A minibinder against a bacterial anti-sigma factor antagonist

The surface this binder covers on its target, a bacterial anti-sigma factor antagonist, is built from helices and the loops beside them. It is largely nonpolar, rich in leucine and valine, with polar and charged side chains around it. The binder has 68 residues and meets this surface with its strands, a helix and the tail that follows. All structures and effects on binding described here come from computation rather than experiment.

Target sequence: MFQEFSVVDNEVQVTLTGSIYVEEATAIRAKLIEYIDQGFRRFVITMQNVDYIDSSGLGVLVAVQKRAVQNGGGVAIKGIQGIVKELFELTRLNKVFEIL

Starting binder: SEYKIKGINLSPDGGDISLRVRYADDDGDEEFYDFIFRPNDKESRKIIRRYFIEYFRENLGDYFDFLQ

The two are predicted to dock like this:
């Protein structure tokens, strides 16, 4: 699992690679909450190299989206494919997030 | 005590989806339910979605109401 975080023009840019299970989801959540607590509200999460994600990972994305929207921003998801794209469609998360 | 949904693990299984649903009670006793679902099958998609809705309701609380 590989995670990169950066800020460009008040937008938190996240790149995730590999599989997202409970340990990975916990780490991602902690980092994103740090940005939310600092006042960031716009997030772009690139997932083109994410092979698999379980309910823990999806739950983190939903929780962060709720916080970002409450603060006037939101989370965009970029590059979902394969099983991950199917999971978004099955759970209707593709209607919750901006899909790039 | 009452078992509550604590996790849903999914993995590819050829052209299908292998799903493991994990329940636990207050004492930490765990039960697992394993399914093979076909993503293009309407009934399989309904079942998978119901498990995720149950998981979101149990573990995300008020945040889930936004998703419905």
């Amino acid at each position: 699992m590989f995670q990169e975080f950066s800020v460009v023009d008040n937008e938190v840019q996240v790149t995730l690679t590999g599989s997202i299970y409970v340990e990975e989801a916990t780490a991602i959540r902690a980092k994103l909450i740090e940005y939310i607590d600092q006042g960031f509200r716009r997030f772009v999460i690139t997932m083109q190299n994410v092979d698999y994600i379980d309910s823990s990972g999806l739950g983190v994305l939903v929780a962060v989206q709720k916080r970002a929207v409450q603060n006037g921003g939101g989370v965009a998801i970029k590059g979902i494919q394969g099983i991950v794209k199917e999971l978004f469609e099955l759970t209707r998360l593709n209607k919750v997030f901006e899909i790039l | 005590s009452e078992y509550k949904i604590k996790g849903i693990n999914l993995s590819p299984d050829g052209g299908d989806i292998s799903l493991r649903v994990r329940y636990a009670d207050d004492d930490g006793d765990e039960e697992f339910y394993d399914f093979i679902f076909r993503p293009n099958d309407k009934e399989s998609r309904k079942i998978i979605r119901r498990y995720f809705i149950e998981y979101f309701r149990e573990n995300l609380g008020d945040y889930f109401d936004f998703l419905q």

Each variant is built on, and compared with, the best design so far, called the reference. Mutations always refer to the binder.

The first variant combines I8K, N9L, S11T and F52L. On the binder's first strand, Ile8 hydrogen-bonds through its backbone to target Ser55, while Asn9 and Ser11 graze target Asp54 and Tyr52. Phe52, in the helix, rests on target Ser55, Leu58, Leu87 and Thr91. The set is predicted to be strongly deleterious. No reliable complex emerges, though losing the ring from a mostly nonpolar patch plausibly contributes.

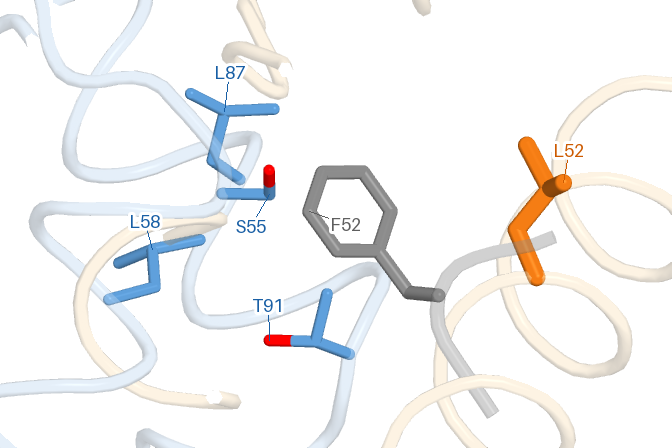
F52L near target Ser55, Leu58, Leu87 and Thr91, with the old side chain gray, the new one orange and target residues blue. Here and below, any dashes link polar atoms that lie close in one sampled model; the text goes by what most predictions agree on, which may be fewer bonds.

Next come P39L, R49L and Y63F. The binder's loop residue Pro39 brushes target Glu86, helical Arg49 lies near the like-charged target Arg92, and Tyr63 in the tail leans on target Lys66. Affinity is expected to fall sharply. The binder's placement becomes uncertain, and the original contacts do not explain why.

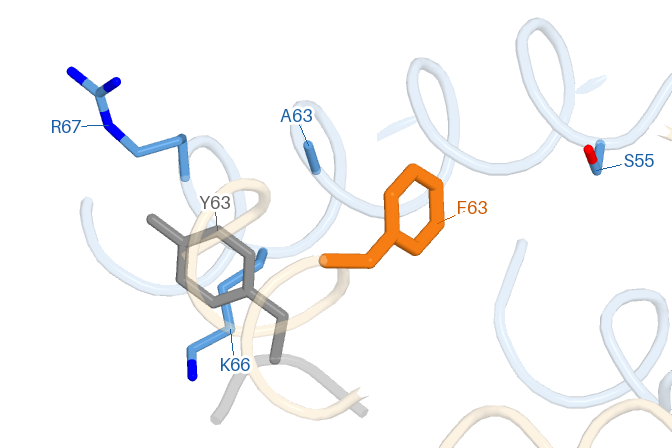
Y63F near target Ala63, Lys66 and Arg67.

I8A, F56Y and D62I alter the binder's Ile8, against target Ser55; its helical Phe56, on target Leu58, Thr91 and Leu93; and its tail residue Asp62, which has no lasting contact. Together they are predicted to be very damaging. There is no dependable model to inspect, but a hydroxyl among leucines and reduced packing at position 8 could both be costly.

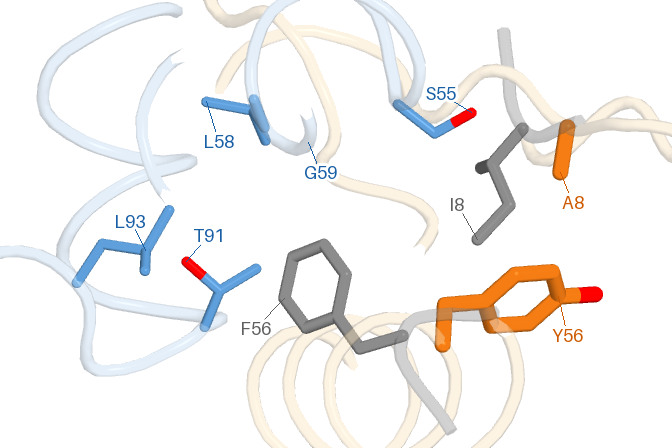
F56Y and I8A near target Ser55, Leu58, Thr91 and Leu93.

Another variant carries L10P, P12F and Y63D. Binder Leu10 touches target Leu87, Pro12 sits on target Tyr52, and Tyr63 on target Lys66. This combination is expected to enhance affinity greatly and becomes the reference. Pro10 makes a backbone hydrogen bond to target Tyr52 and packs against Tyr52, Asp54 and Leu87. Phe12 covers target Ile83, Glu86, Leu87 and Leu90, while Asp63 meets target Ala63 and forms a salt bridge with Arg67. The strand seems better seated, with a ring shielding nonpolar surface, although the credit cannot be divided.

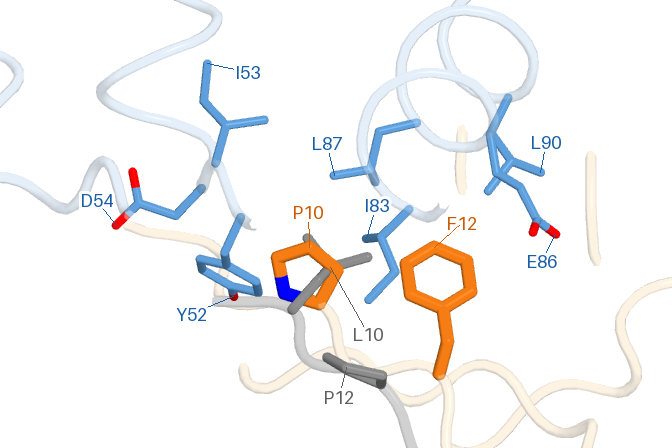
L10P and P12F with target Tyr52, Asp54, Ile83, Glu86, Leu87 and Leu90.

On that background come N9Y, R45L, F52T and D63E. Binder Asn9 now hydrogen-bonds to target Asp54, helical Arg45 lies on target Leu90, Phe52 on target Ser55, Leu58 and Thr91, and Asp63 pairs with target Arg67. The variant is predicted to be highly deleterious, with no well-defined binding mode. Losing a hydrogen bond and a large ring together may be responsible.

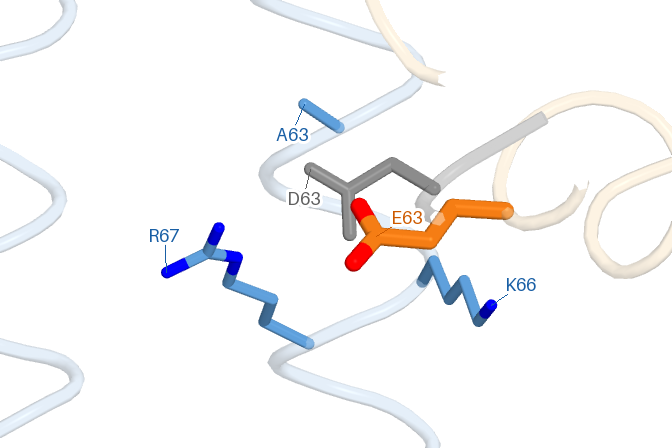
D63E near target Ala63, Lys66 and Arg67.

L60K, D62E and D63P lie where the helix runs into the tail. Binder Leu60 covers target Gly59 and Val62, Asp62 has a backbone hydrogen bond with target Lys66, and Asp63 salt-bridges to target Arg67. A large reduction in affinity is expected, and the complex cannot be modelled confidently. Lysine probably suits this nonpolar spot poorly, and proline cannot keep the salt bridge.

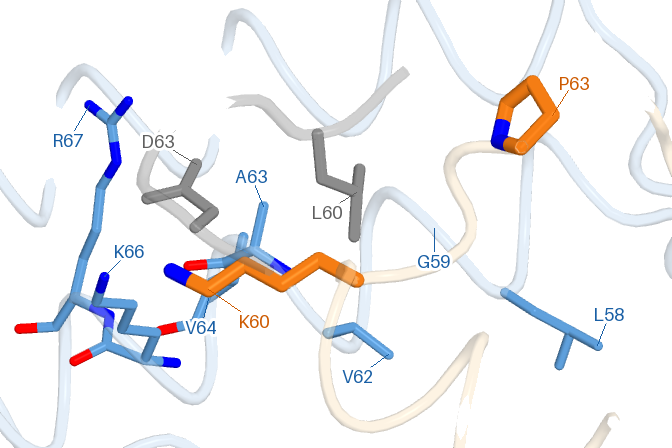
D63P and L60K near target Gly59, Val62, Lys66 and Arg67.

D62V, on its own, replaces the aspartate whose backbone bonds to target Lys66. It is predicted to be beneficial and is carried forward. The new valine packs against the target's own Val62. Elsewhere, binder Arg49 gains a hydrogen bond to the backbone of target Leu90, and Phe52 and Phe56 reach target Leu87 and Leu93, while the salt bridge to target Arg67 disappears. Closer nonpolar packing apparently outweighs that ion pair.

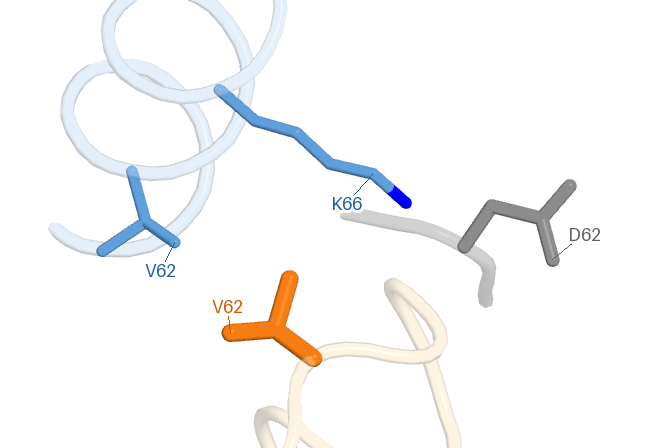
D62V with target Val62 and Lys66.

R49K, F52Y and L67M follow. Binder Arg49 bonds to target Leu90 and lies along Thr91 and Arg92, Phe52 occupies its patch around target Leu58 and Leu87, and Leu67 in the tail holds target Arg92, Lys95 and Val96. These mutations are expected to reduce affinity. Lys49 keeps only the like-charge approach to target Arg92, the new tyrosine misses target Leu87, and Met67 finds no steady partner. Even conservative substitutions seem to disturb the fit.

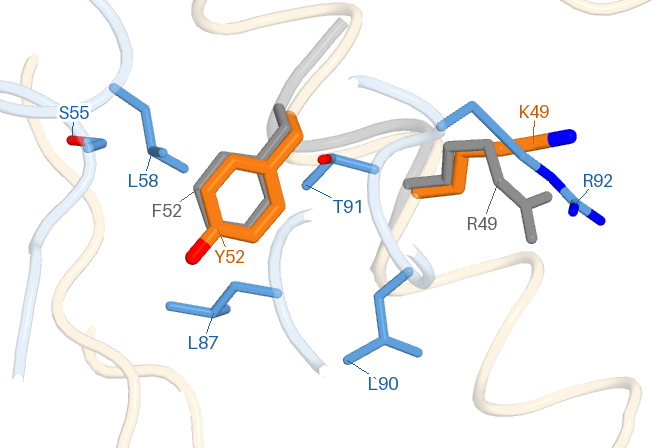
F52Y and R49K with target Leu58, Leu87, Leu90, Thr91 and Arg92.

The next variant brings I17R, R49E and F56I. Binder Ile17, on the second strand, touches target Leu90, Arg49 sits beside target Arg92, and Phe56 spans target Leu58, Gly59, Val62 and Leu93. The result is predicted to be severely damaging. Arg17 and Glu49 form salt bridges with target Glu86 and Arg92, respectively, but Ile56 loses steady contact and position 49 loses its hydrogen bond. Charge pairs at the rim appear unable to repay those losses.

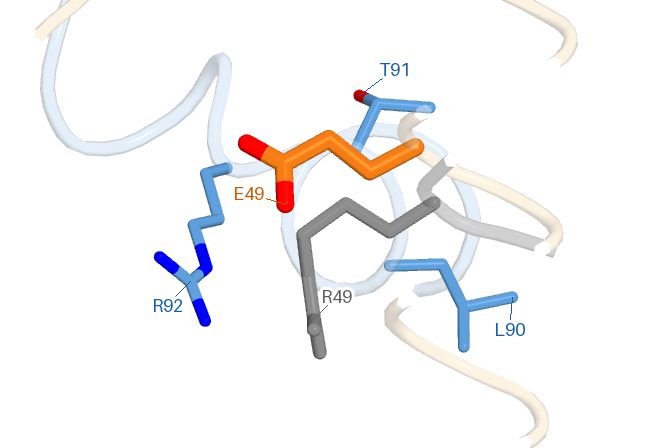
R49E with target Leu90, Thr91 and Arg92.

Among S1G, N9V, G15E and Y55A, two affect contacts: binder Asn9 bonds to target Asp54, and helical Tyr55 rests on target Ser55. Binder Ser1 and Gly15 have no steady partners. Predicted affinity is greatly reduced. Val9 only skims target Tyr52 and Asp54, and Ala55 no longer reaches the target, suggesting that the hydrogen bond, the ring or both help secure this edge.

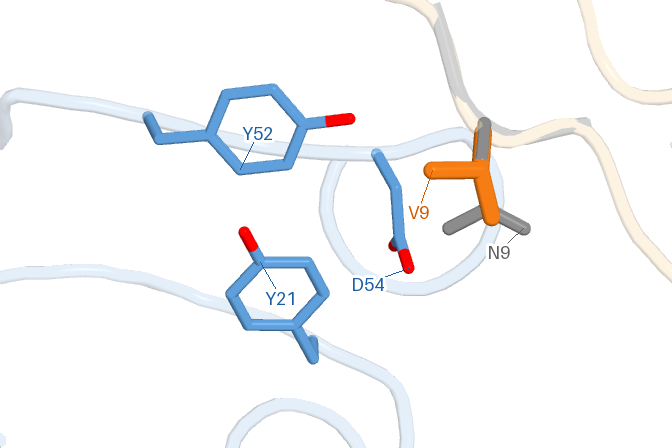
N9V with target Tyr21, Tyr52 and Asp54.

In K6A, P39I, K46A and L60V, only binder Leu60 starts with steady contacts, on target Gly59 and Val62. The set is predicted to be advantageous and becomes the reference. Val60 keeps both partners and adds target Ala63, the binder's Val62 reaches target Lys66, and Ile39 grazes target Glu86; both alanines stay clear. A compact valine may fit this shallow spot better, but indirect effects of the other mutations remain possible.

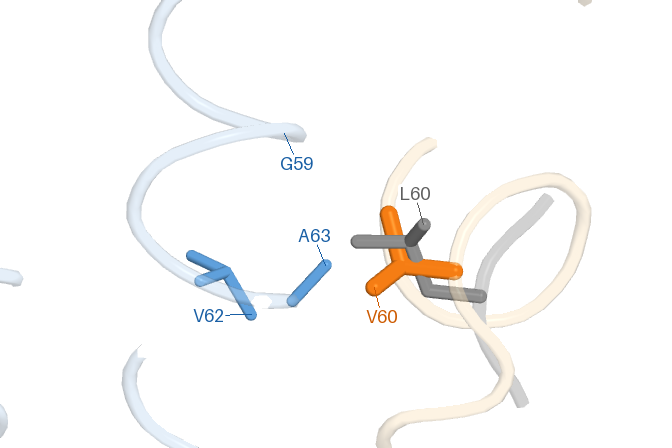
L60V with target Gly59, Val62 and Ala63.

P10Y alone replaces the proline lying on target Tyr52, Asp54 and Leu87. It is predicted to be neutral, so proline stays. Tyrosine preserves the backbone bond to target Tyr52, trades packing on Asp54 for Ile53, and hydrogen-bonds to the Ile53 backbone. Binder Phe12, however, lets go of target Leu90, so gains and losses may cancel.

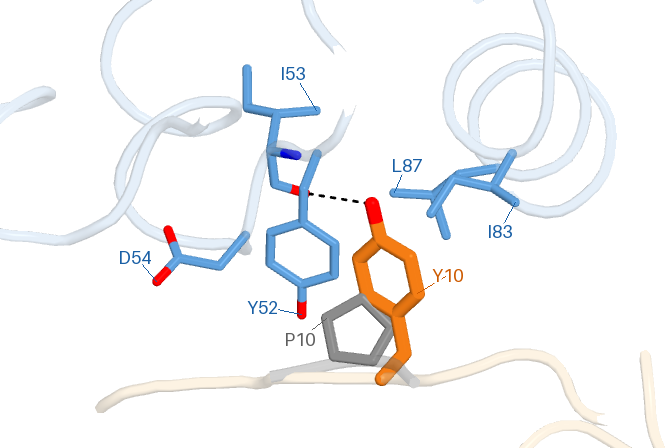
P10Y with target Tyr52, Ile53, Asp54 and Leu87.

I8H, R49W, V60M and G61Y are then combined. Binder Ile8 engages target Ser55, Arg49 bonds to target Leu90, Val60 sits over target Gly59, Val62 and Ala63, and the Gly61 backbone bonds to target Lys66. They are expected to reduce affinity drastically. No trustworthy arrangement is found; crowding by the bulkier side chains is one possible cause.

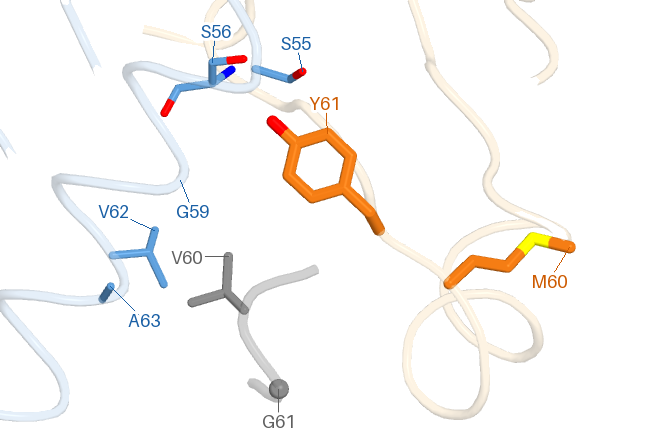
V60M and G61Y near target Gly59, Val62 and Ala63.

V62A trims the binder valine that packs on target Val62 and Lys66. This single mutation is predicted to be strongly deleterious, leaving the binder's position unresolved. Alanine is presumably too short to maintain the packing. Aspartate supported a complex in earlier references, though, so these contacts may not explain the whole loss.

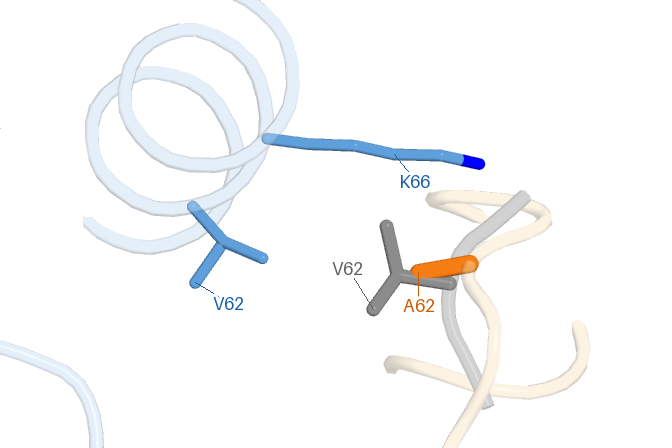
V62A with target Val62 and Lys66.

I17V, F52E, Y55F and G61A change binder Ile17, now barely reaching target Leu90; Phe52, on target Leu58, Leu87 and their neighbors; Tyr55, on target Ser55; and Gly61, bonded to target Lys66. The prediction is again very damaging, without a credible complex. A carboxylate placed against leucines is the likeliest culprit.

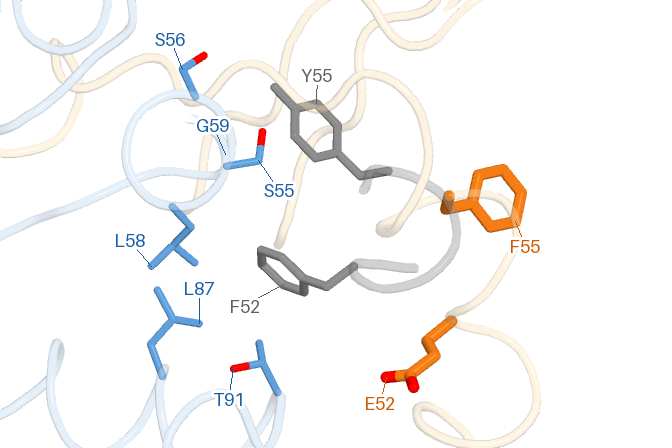
F52E and Y55F near target Ser55, Leu58, Leu87 and Thr91.

F12L, F52W and L67I exchange nonpolar residues for others. Binder Phe12 covers target Ile83, Glu86 and Leu90, Phe52 fills its usual patch, and Leu67 lies on target Arg92, Lys95 and Val96. A steep drop in affinity is expected. Leu12 touches target Tyr52 instead, Trp52 misses target Leu87, and Ile67 has no lasting contact. Shape seems to matter as well as hydrophobicity.

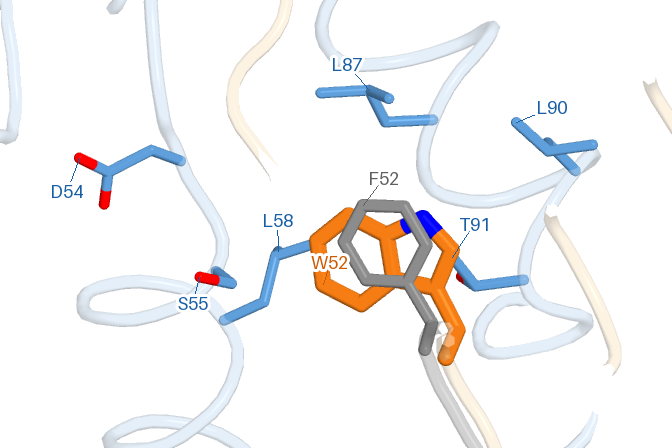
F52W with target Ser55, Leu58, Leu87 and Thr91.

N9S, F52I and L67I replace the binder's Asn9, bonded to target Asp54; Phe52, spanning target Ser55, Leu58, Leu87 and Thr91; and Leu67, beside target Arg92, Lys95 and Val96. These are predicted to be highly deleterious. Ser9 loses the hydrogen bond, Ile52 retains only target Thr91, and Ile67 keeps just a backbone bond to target Arg92. The substitutes probably lack the necessary reach.

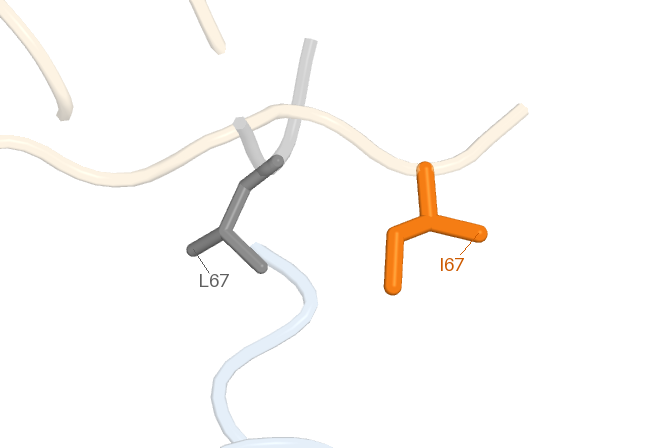
L67I, with no target residue close enough to be drawn.

I8V, F12M and R49P affect binder Ile8 on target Ser55, Phe12 on target Ile83, Glu86 and Leu90, and Arg49 along target Leu90, Thr91 and Arg92. The combination is expected to reduce affinity severely and yields no convincing complex. Proline may distort the helix, besides removing the arginine's contacts.

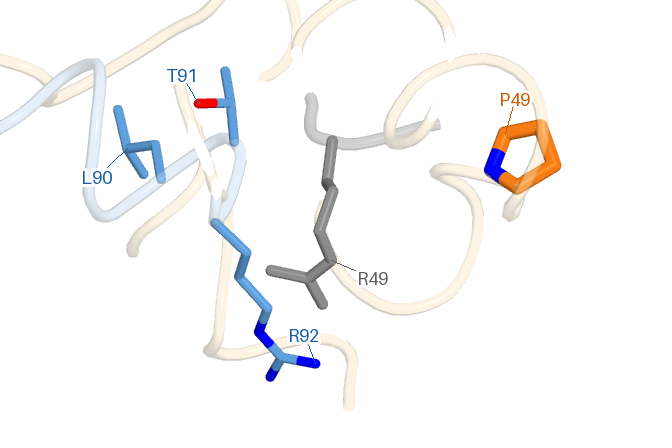
R49P near target Leu90, Thr91 and Arg92.

The best design therefore carries K6A, L10P, P12F, P39I, K46A, L60V, D62V and Y63D. Its interface is modelled with confidence, and it is predicted to bind far better than the starting design.

Final binder: SEYKIAGINPSFDGGDISLRVRYADDDGDEEFYDFIFRINDKESRAIIRRYFIEYFRENVGVDFDFLQ

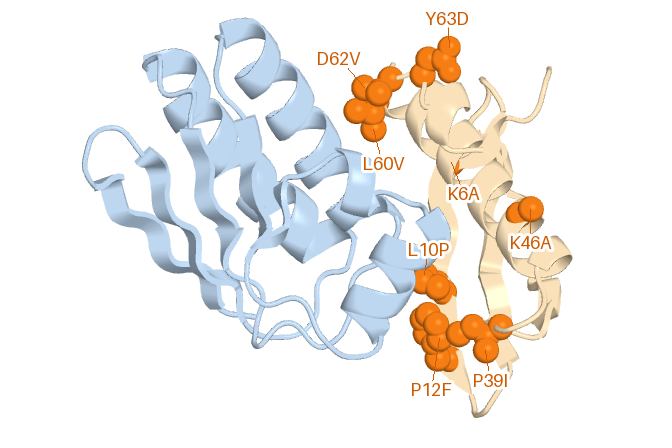
The whole final complex, with the target pale blue, the binder pale orange and side chains that differ from the start as orange spheres.

The predictions favor a closely fitted nonpolar center: binder Phe52 over target Leu58, Leu87 and Thr91, Phe56 over target Leu58, Val62 and Leu93, and Phe12 over target Ile83 and Leu90. Compact, branched valines at binder positions 60 and 62 suit the surface around target Val62, with the evidence clearest for position 62. Leu67 holds the tail against target Arg92, Lys95 and Val96.

Around that center, the models favor binder Ile8 and Tyr55 against target Ser55, Asn9 bonded to target Asp54, and proline or tyrosine at position 10 beside target Tyr52. They also retain binder Arg45, paired with target Glu86, and Arg49, bonded to the target Leu90 backbone despite the nearby positive charge. They disfavor replacing the central phenylalanines, putting charges on nonpolar patches, shortening the binder's Val62 and trading packing for salt bridges. Most of these preferences are inferred from mutations made in groups, so they are less certain for any single position.